# An antibody Fv against a Bacteroidota DUF493 protein

The target was a DUF493 domain-containing protein from Bacteroidota, possibly a single domain of a longer chain. Its binding site spanned strands, loops and parts of helices, mixing charged and hydrophobic side chains.

Target sequence: MGYTSSESDSFKSQQIEFPVSYVLKVILDTSSCSEAPESDIAEILKGLDLRFGKFTSKASNKNNFVSYSIPVTLQFAEQMQLMYERLKSLPGIKLAI

Starting antibody, heavy-chain and light-chain variable domains: VH: QVQLQQPGTELVKPGASVKLSCKASGYTFTKYTMHWVKQRPGQGLEWIGHITTLFGKANYNEKFKRMATLTVDKSSSTAYMQLSSLTSEDSAVYYCARSDYDYSSAMIYWGQGTSVTVSS VL: EIQMTQTTSSLSASLGDRVTISCRASQDVSTMINWYQQKPDGTVKLLIYYATELESGVPSRFSGSGSGTDYSLTISNLEQEDIATYFCQQTFNLPDTFGGGTKLEIK

Predicted complex (target, then binder):
């Protein structure tokens, strides 16, 4: 999980060494997401001065969900915390890891 | 029109420090990351580090971490790099460059570079 | 740290030629590859970002390709003004590393 772990959440956060690069996955419910979910995600990342790569996407078998994959680089813990907080507020958000 | 202004030359004695400036204009300074790049004569480009101008936080190439310090002055839209304990190996051109996240963090705008010469 | 390798350090070609400059990353960089041109006077200019996207104002004879660890810059119809050194750069992992450069000369 991108913002929690099965171990103590404080343990996970304290053990991440920055900078960290990985592929962020954002899963949205297609029935309740905005008309431009890629743009919504991009605006969150830009607003945090956060480096990211090209988005790729995959729809679920029944087209109920869409999963975006975004290469990101997180430079410090506050940046990571704010990113996940703002992603949680996206229309249709199901999961951000 | 985006511009990054750097002084053309700096002459420095061995063991001294120098603070290089990069004055930005033509854009919202706090919305973009500033990078610093070293190039010795006849050599390639080396990434020194960058600073997020919004947070004022820098990341460094480990090679330069002990001698380079990146700062910004938001009120003057100026980025600074201080280089300390200079040796002749530090004689180089030092560029500042602005990146944009929408462009794979590519350095779209470059200063003209400051030529630093370290000699007694 | 990700190493960027440009195995060809210098290259000579004739006007009108098509040349390809290669760049290999030590690991997958998810197309976060940029290409820069440095003229002999030291001026540096972005050519290509996201491995394939042409920067505004760059002539269409420049193109980028590749994925994973292998990337290329192609210059078609080589012109005199293309005398320069070409650098690749990855921005997937910090530190943002450059390739060693490929110096292009025209006969």

Residues were numbered sequentially along each chain, without an antibody numbering scheme. At the start, the heavy chain faced target K46, L48, D49, Q75 and F76, while the light chain faced target P19, S21, P71, T73 and the stretch from R51 to K54.

All structures and binding outcomes were computed, and none was measured. Each trial modified the best design so far, called the template.

## 1. Light-chain Y50E

Our calculations indicated that light-chain Y50E was neutral toward complex formation. The CDR-L2 tyrosine had hydrogen-bonded to the backbone of target F52 and rested against G53 and K54. Glutamate bonded to the K54 backbone instead, and heavy-chain Y103 took up packing along this loop, while light-chain E53 lost its salt bridge to K54. These exchanges apparently balanced, and the template was kept.

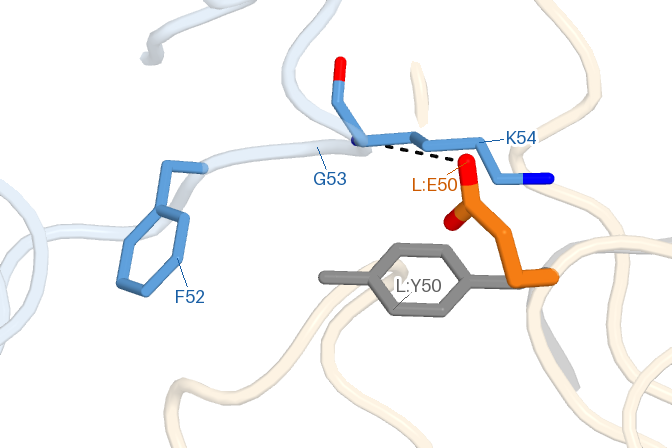
Light-chain Y50E beside target F52, G53 and K54, with the old side chain gray, the new one orange and target residues blue. In every panel, a dashed line is a polar contact in that particular model; the discussion ignores those that don't recur across predictions.

## 2. Heavy-chain K57P

The heavy-chain K57P variant was predicted to lose much of its affinity and was discarded. Lysine, in CDR-H2, had lain against target F76, but with proline the complex could not be modelled reliably. Proline may have removed that packing or distorted the loop by restricting its backbone.

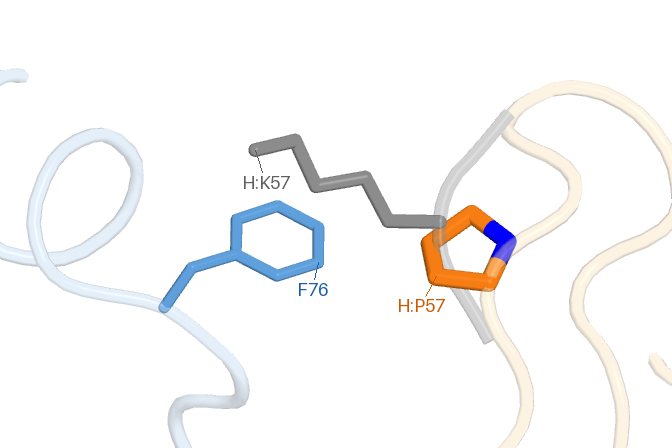
Heavy-chain K57P near target F76.

## 3. Heavy-chain F55L

The heavy-chain F55L variant was predicted to be a worse binder than the template, which was retained. This CDR-H2 phenylalanine had touched target L48 and F76, whereas leucine yielded no dependable binding geometry. Hydrophobicity alone seemed insufficient, perhaps because the patch suited a broad, flat ring.

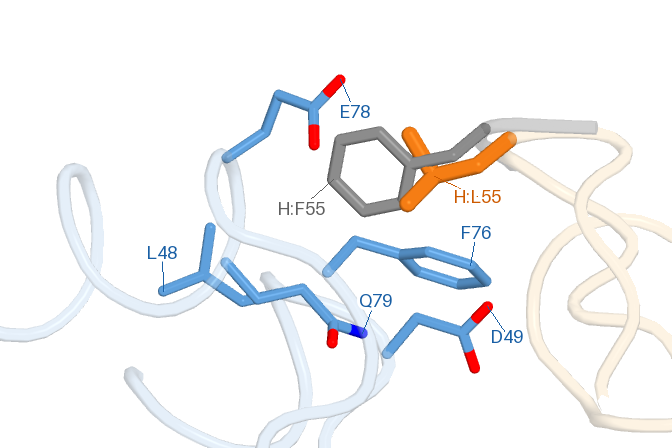
Heavy-chain F55L with target L48, D49, F76, E78 and Q79.

## 4. Light-chain D96S

With light-chain D96S, the modelled hold on the target loosened greatly, and the substitution was dropped. The CDR-L3 aspartate had formed a salt bridge with target R51; with serine, the antibody's placement became uncertain. A short, neutral hydroxyl group probably could not replace the carboxylate as a partner for arginine.

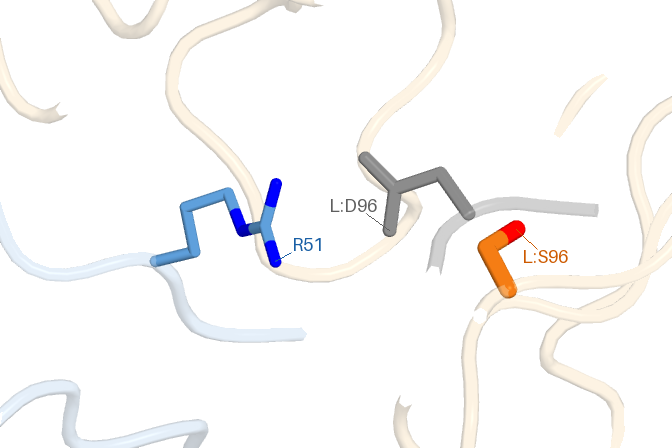
Light-chain D96S near target R51.

## 5. Heavy-chain S104G+S105G

Heavy-chain S104G+S105G pushed predicted binding sharply upward, and the variant became the template. In CDR-H3, S104 had only grazed target F52, while S105 had packed against and hydrogen-bonded to target R51. Both glycines made only glancing contact, but heavy-chain T52 and the backbone of heavy-chain F55 gained hydrogen bonds to target D49.

A smaller, more flexible loop may have let the antibody settle more favorably, despite light-chain M32 losing contact with target F52. Neither substitution was tested alone, so the credit belonged to the pair.

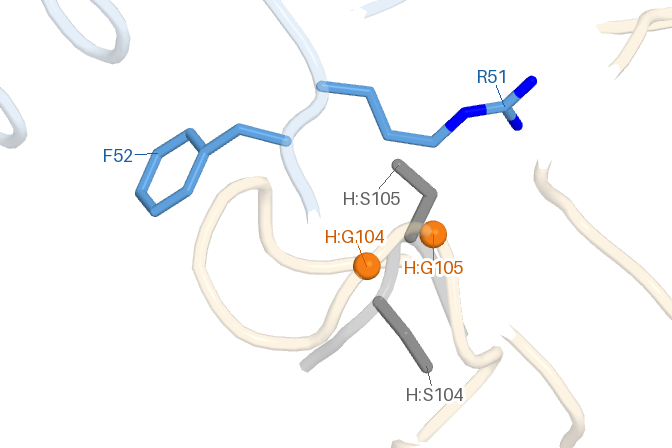
Heavy-chain S104G+S105G beside target R51 and F52.

## 6. Light-chain M32R

Under light-chain M32R, the interface was predicted to become much weaker, so methionine stayed. That CDR-L1 residue had packed against target G53, whereas arginine scarcely reached G53 and P71. Heavy-chain hydrogen bonds to target D49 also rearranged. A positive charge was plausibly unwelcome near target R51 and K54.

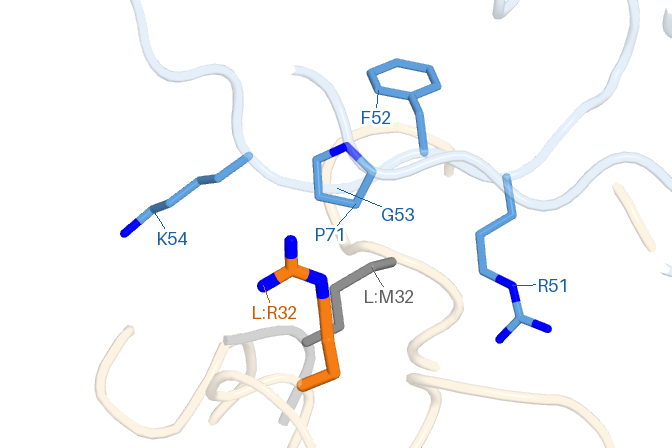
Light-chain M32R with target R51, F52, G53, K54 and P71.

## 7. Light-chain S30Y

Our calculations indicated that light-chain S30Y favored complex formation, and it was carried forward. Serine in CDR-L1 had touched target P71; tyrosine covered V23 as well. Burying these nonpolar strand residues under a ring probably outweighed the loss of hydrogen bonds from heavy-chain T52, L54 and F55 to target D49.

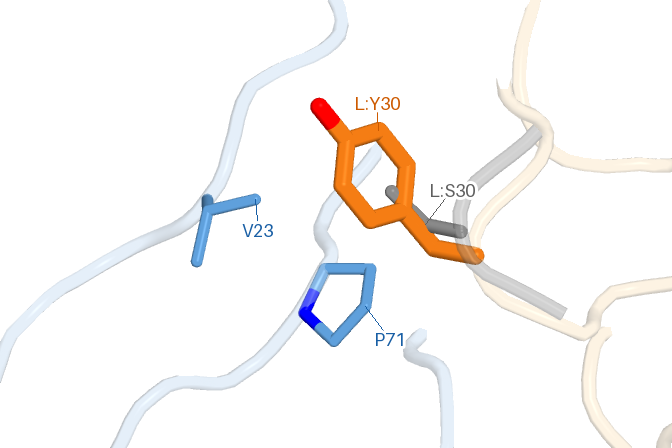
Light-chain S30Y beside target V23 and P71.

## 8. Heavy-chain F55W

The heavy-chain F55W variant was predicted to keep about the same affinity, leaving the template unchanged. Phenylalanine had here contacted target D49 and F76. Tryptophan preserved those contacts, packed against target L48 and hydrogen-bonded to its backbone, without a net benefit. Set beside the leucine result, this suggested that an aromatic ring mattered more than extra size.

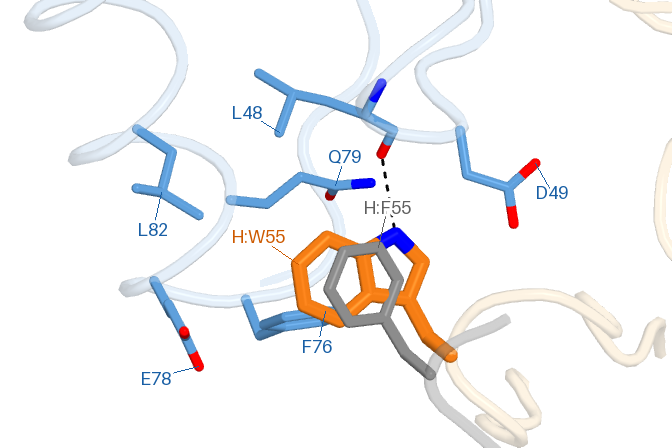
Heavy-chain F55W with target L48, D49, F76, E78, Q79 and L82.

## 9. Light-chain N93S

The light-chain N93S variant was computed to be about as good a binder as the template and was not adopted. The CDR-L3 asparagine had packed against and hydrogen-bonded to target S21, which serine merely brushed. That bond evidently contributed little, perhaps because water could replace it.

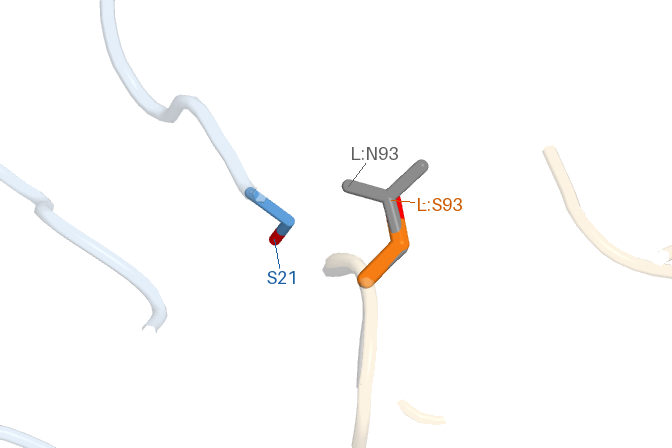
Light-chain N93S near target S21.

## 10. Light-chain N93Q

With light-chain N93Q, the predicted hold on the target was essentially unchanged, and asparagine remained. The longer amide also gave up the hydrogen bond and close packing with target S21, while a distant salt bridge appeared between heavy-chain K57 and target E78. The position seemed tolerant of both shorter and longer polar side chains.

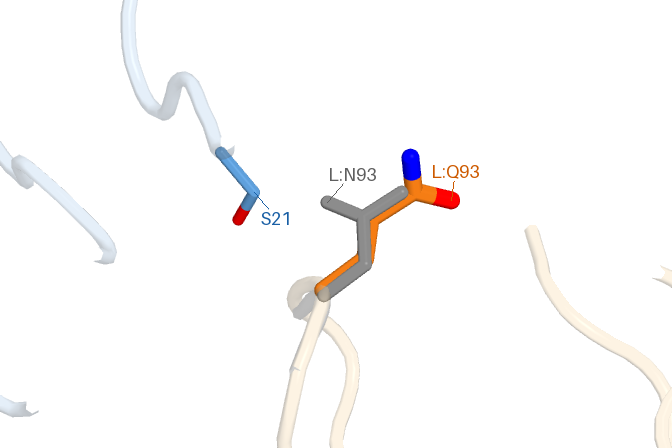
Light-chain N93Q near target S21.

## 11. Light-chain F92L

Light-chain F92L pushed predicted binding steeply downward and was rejected. The CDR-L3 phenylalanine had packed against target S21, Y22 and P71. Leucine kept the backbone hydrogen bonds to target S21 and T73 but lost that packing. Light-chain Y30 and N93 also lost packing against target P71 and S21, respectively, so the ring probably supported its neighbors as well.

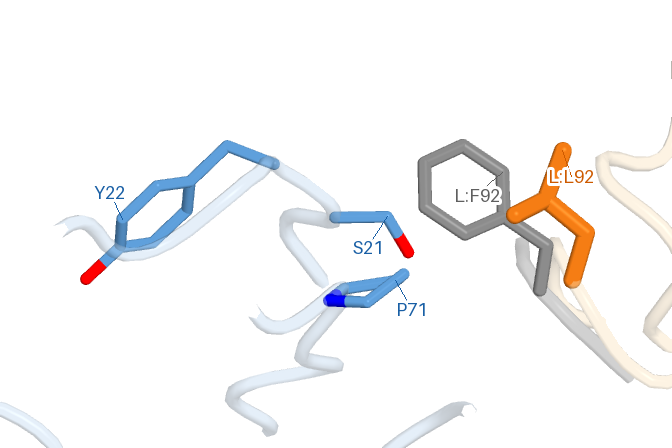
Light-chain F92L with target S21, Y22 and P71.

## 12. Heavy-chain F55I + light-chain F92V

Under heavy-chain F55I + light-chain F92V, the interface was expected to become far weaker, and neither substitution was kept. The heavy-chain ring had contacted target D49 and F76, and the light-chain ring target S21, Y22 and P71. With branched aliphatic residues in their places, no trustworthy complex emerged. This agreed with both leucine trials, although the loss could not be divided between the substitutions.

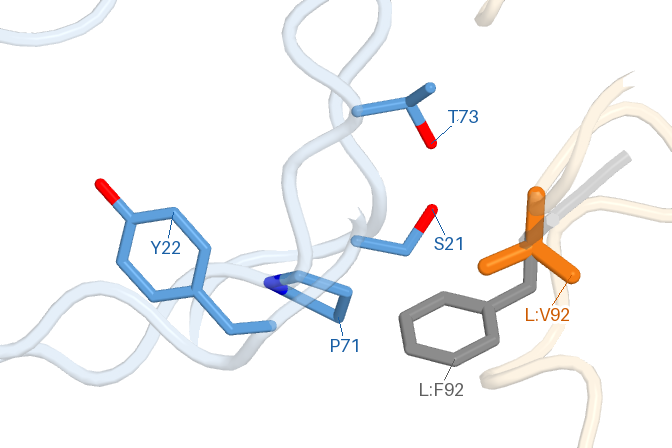
Light-chain F92V with target S21, Y22, P71 and T73.

## 13. Heavy-chain Y101W

Our calculations indicated that heavy-chain Y101W neither favored nor disfavored complex formation, so the template stood. The CDR-H3 tyrosine had hydrogen-bonded to target D49 and packed against D49 and L50. Tryptophan leaned on target K46 instead, and heavy-chain L54 gained contact with target L48. The tyrosine's hydrogen bond therefore appeared replaceable.

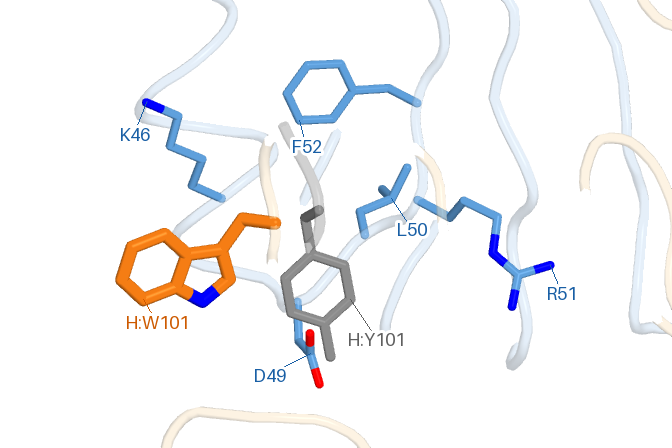
Heavy-chain Y101W with target K46, D49, L50, R51 and F52.

## 14. Heavy-chain Y101V

The heavy-chain Y101V variant was predicted to gain affinity and became the template. Valine gave up the hydrogen bond to target D49, but extended the packing from D49 and L50 to K46 and R51. New hydrogen bonds joined the heavy-chain T33 backbone to target D49 and heavy-chain T52 to target Q75, and heavy-chain L54 met target L48. A compact side chain may have allowed a closer approach than either aromatic ring.

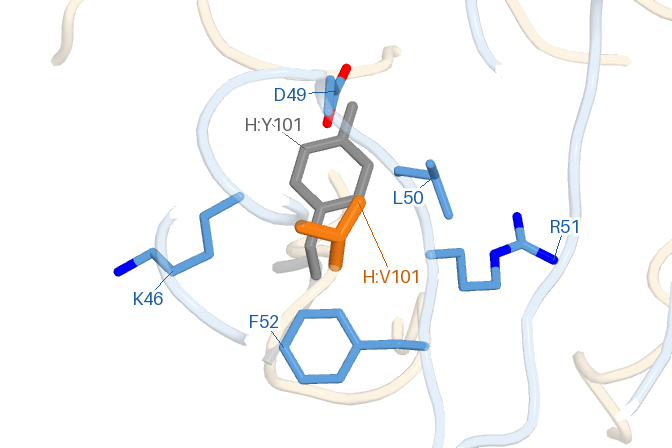
Heavy-chain Y101V with target K46, D49, L50, R51 and F52.

## 15. Heavy-chain T52L

The heavy-chain T52L variant was predicted to bind about as well as the template and was set aside. Threonine in CDR-H2 had touched target D49 and hydrogen-bonded to Q75; leucine simply packed against Q75. The heavy-chain T33 backbone bond to target D49 and the contact of heavy-chain F55 with target Q79 also disappeared. The contacts did not clearly explain why these losses cost so little.

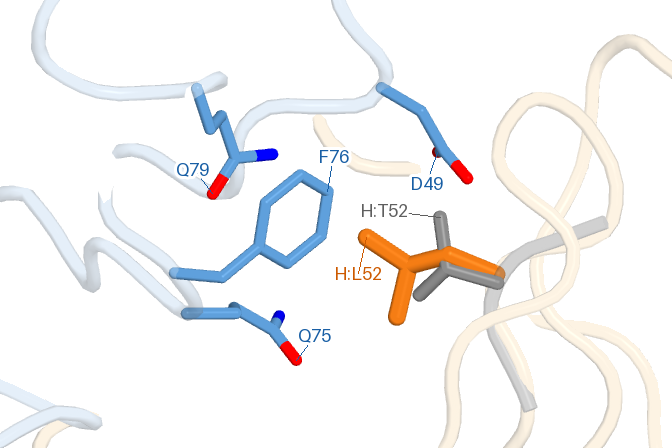
Heavy-chain T52L with target D49, Q75, F76 and Q79.

## 16. Heavy-chain V101K

With heavy-chain V101K, the modelled hold on the target loosened, and valine was retained. Lysine formed a salt bridge with target D49 and still touched K46, but lost valine's packing against L50 and R51. Hydrogen bonds from heavy-chain T33 to target D49 and from heavy-chain T52 to target Q75 vanished too. The long, charged side chain probably spoiled the close fit, and nearby target K46 and R51 may have offset its attraction to D49.

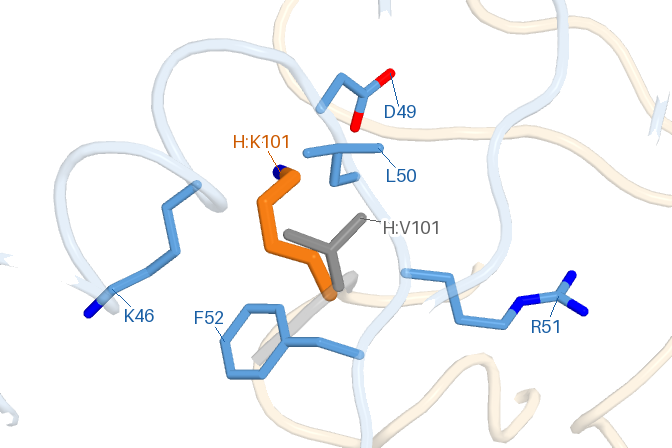
Heavy-chain V101K with target K46, D49, L50, R51 and F52.

## What the predictions favored at this site

The best design carried heavy-chain Y101V+S104G+S105G and light-chain S30Y. It was predicted to bind far better than the starting antibody, with a confidently modelled interface.

Final sequence: VH: QVQLQQPGTELVKPGASVKLSCKASGYTFTKYTMHWVKQRPGQGLEWIGHITTLFGKANYNEKFKRMATLTVDKSSSTAYMQLSSLTSEDSAVYYCARSDVDYGGAMIYWGQGTSVTVSS VL: EIQMTQTTSSLSASLGDRVTISCRASQDVYTMINWYQQKPDGTVKLLIYYATELESGVPSRFSGSGSGTDYSLTISNLEQEDIATYFCQQTFNLPDTFGGGTKLEIK

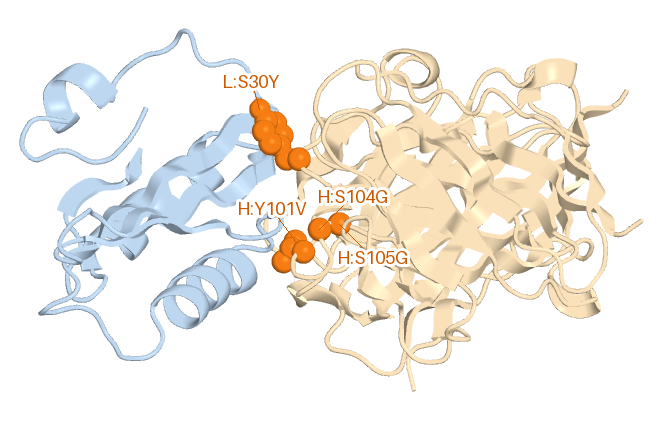
The final complex, with the target pale blue, the binder pale orange and side chains that differ from the start shown as orange spheres.

The predictions favored aromatic rings on both sides of the site: phenylalanine or tryptophan at heavy-chain 55 over target L48 and F76, phenylalanine at light-chain 92 against target S21, Y22 and P71, and tyrosine at light-chain 30 over target V23 and P71. Between them, they favored aspartate at light-chain 96 to pair with target R51, and small CDR-H3 residues, namely valine at heavy-chain 101 and glycines together at 104 and 105. Light-chain 50 and 93 and heavy-chain 52 tolerated the replacements tried.

The predictions argued against aliphatic replacements for heavy-chain F55 or light-chain F92, proline in place of heavy-chain K57, loss of the charge at light-chain 96, and positive side chains at light-chain 32 or heavy-chain 101. Overall, they favored close packing around the salt bridge to target R51 more consistently than added hydrogen bonds or charges.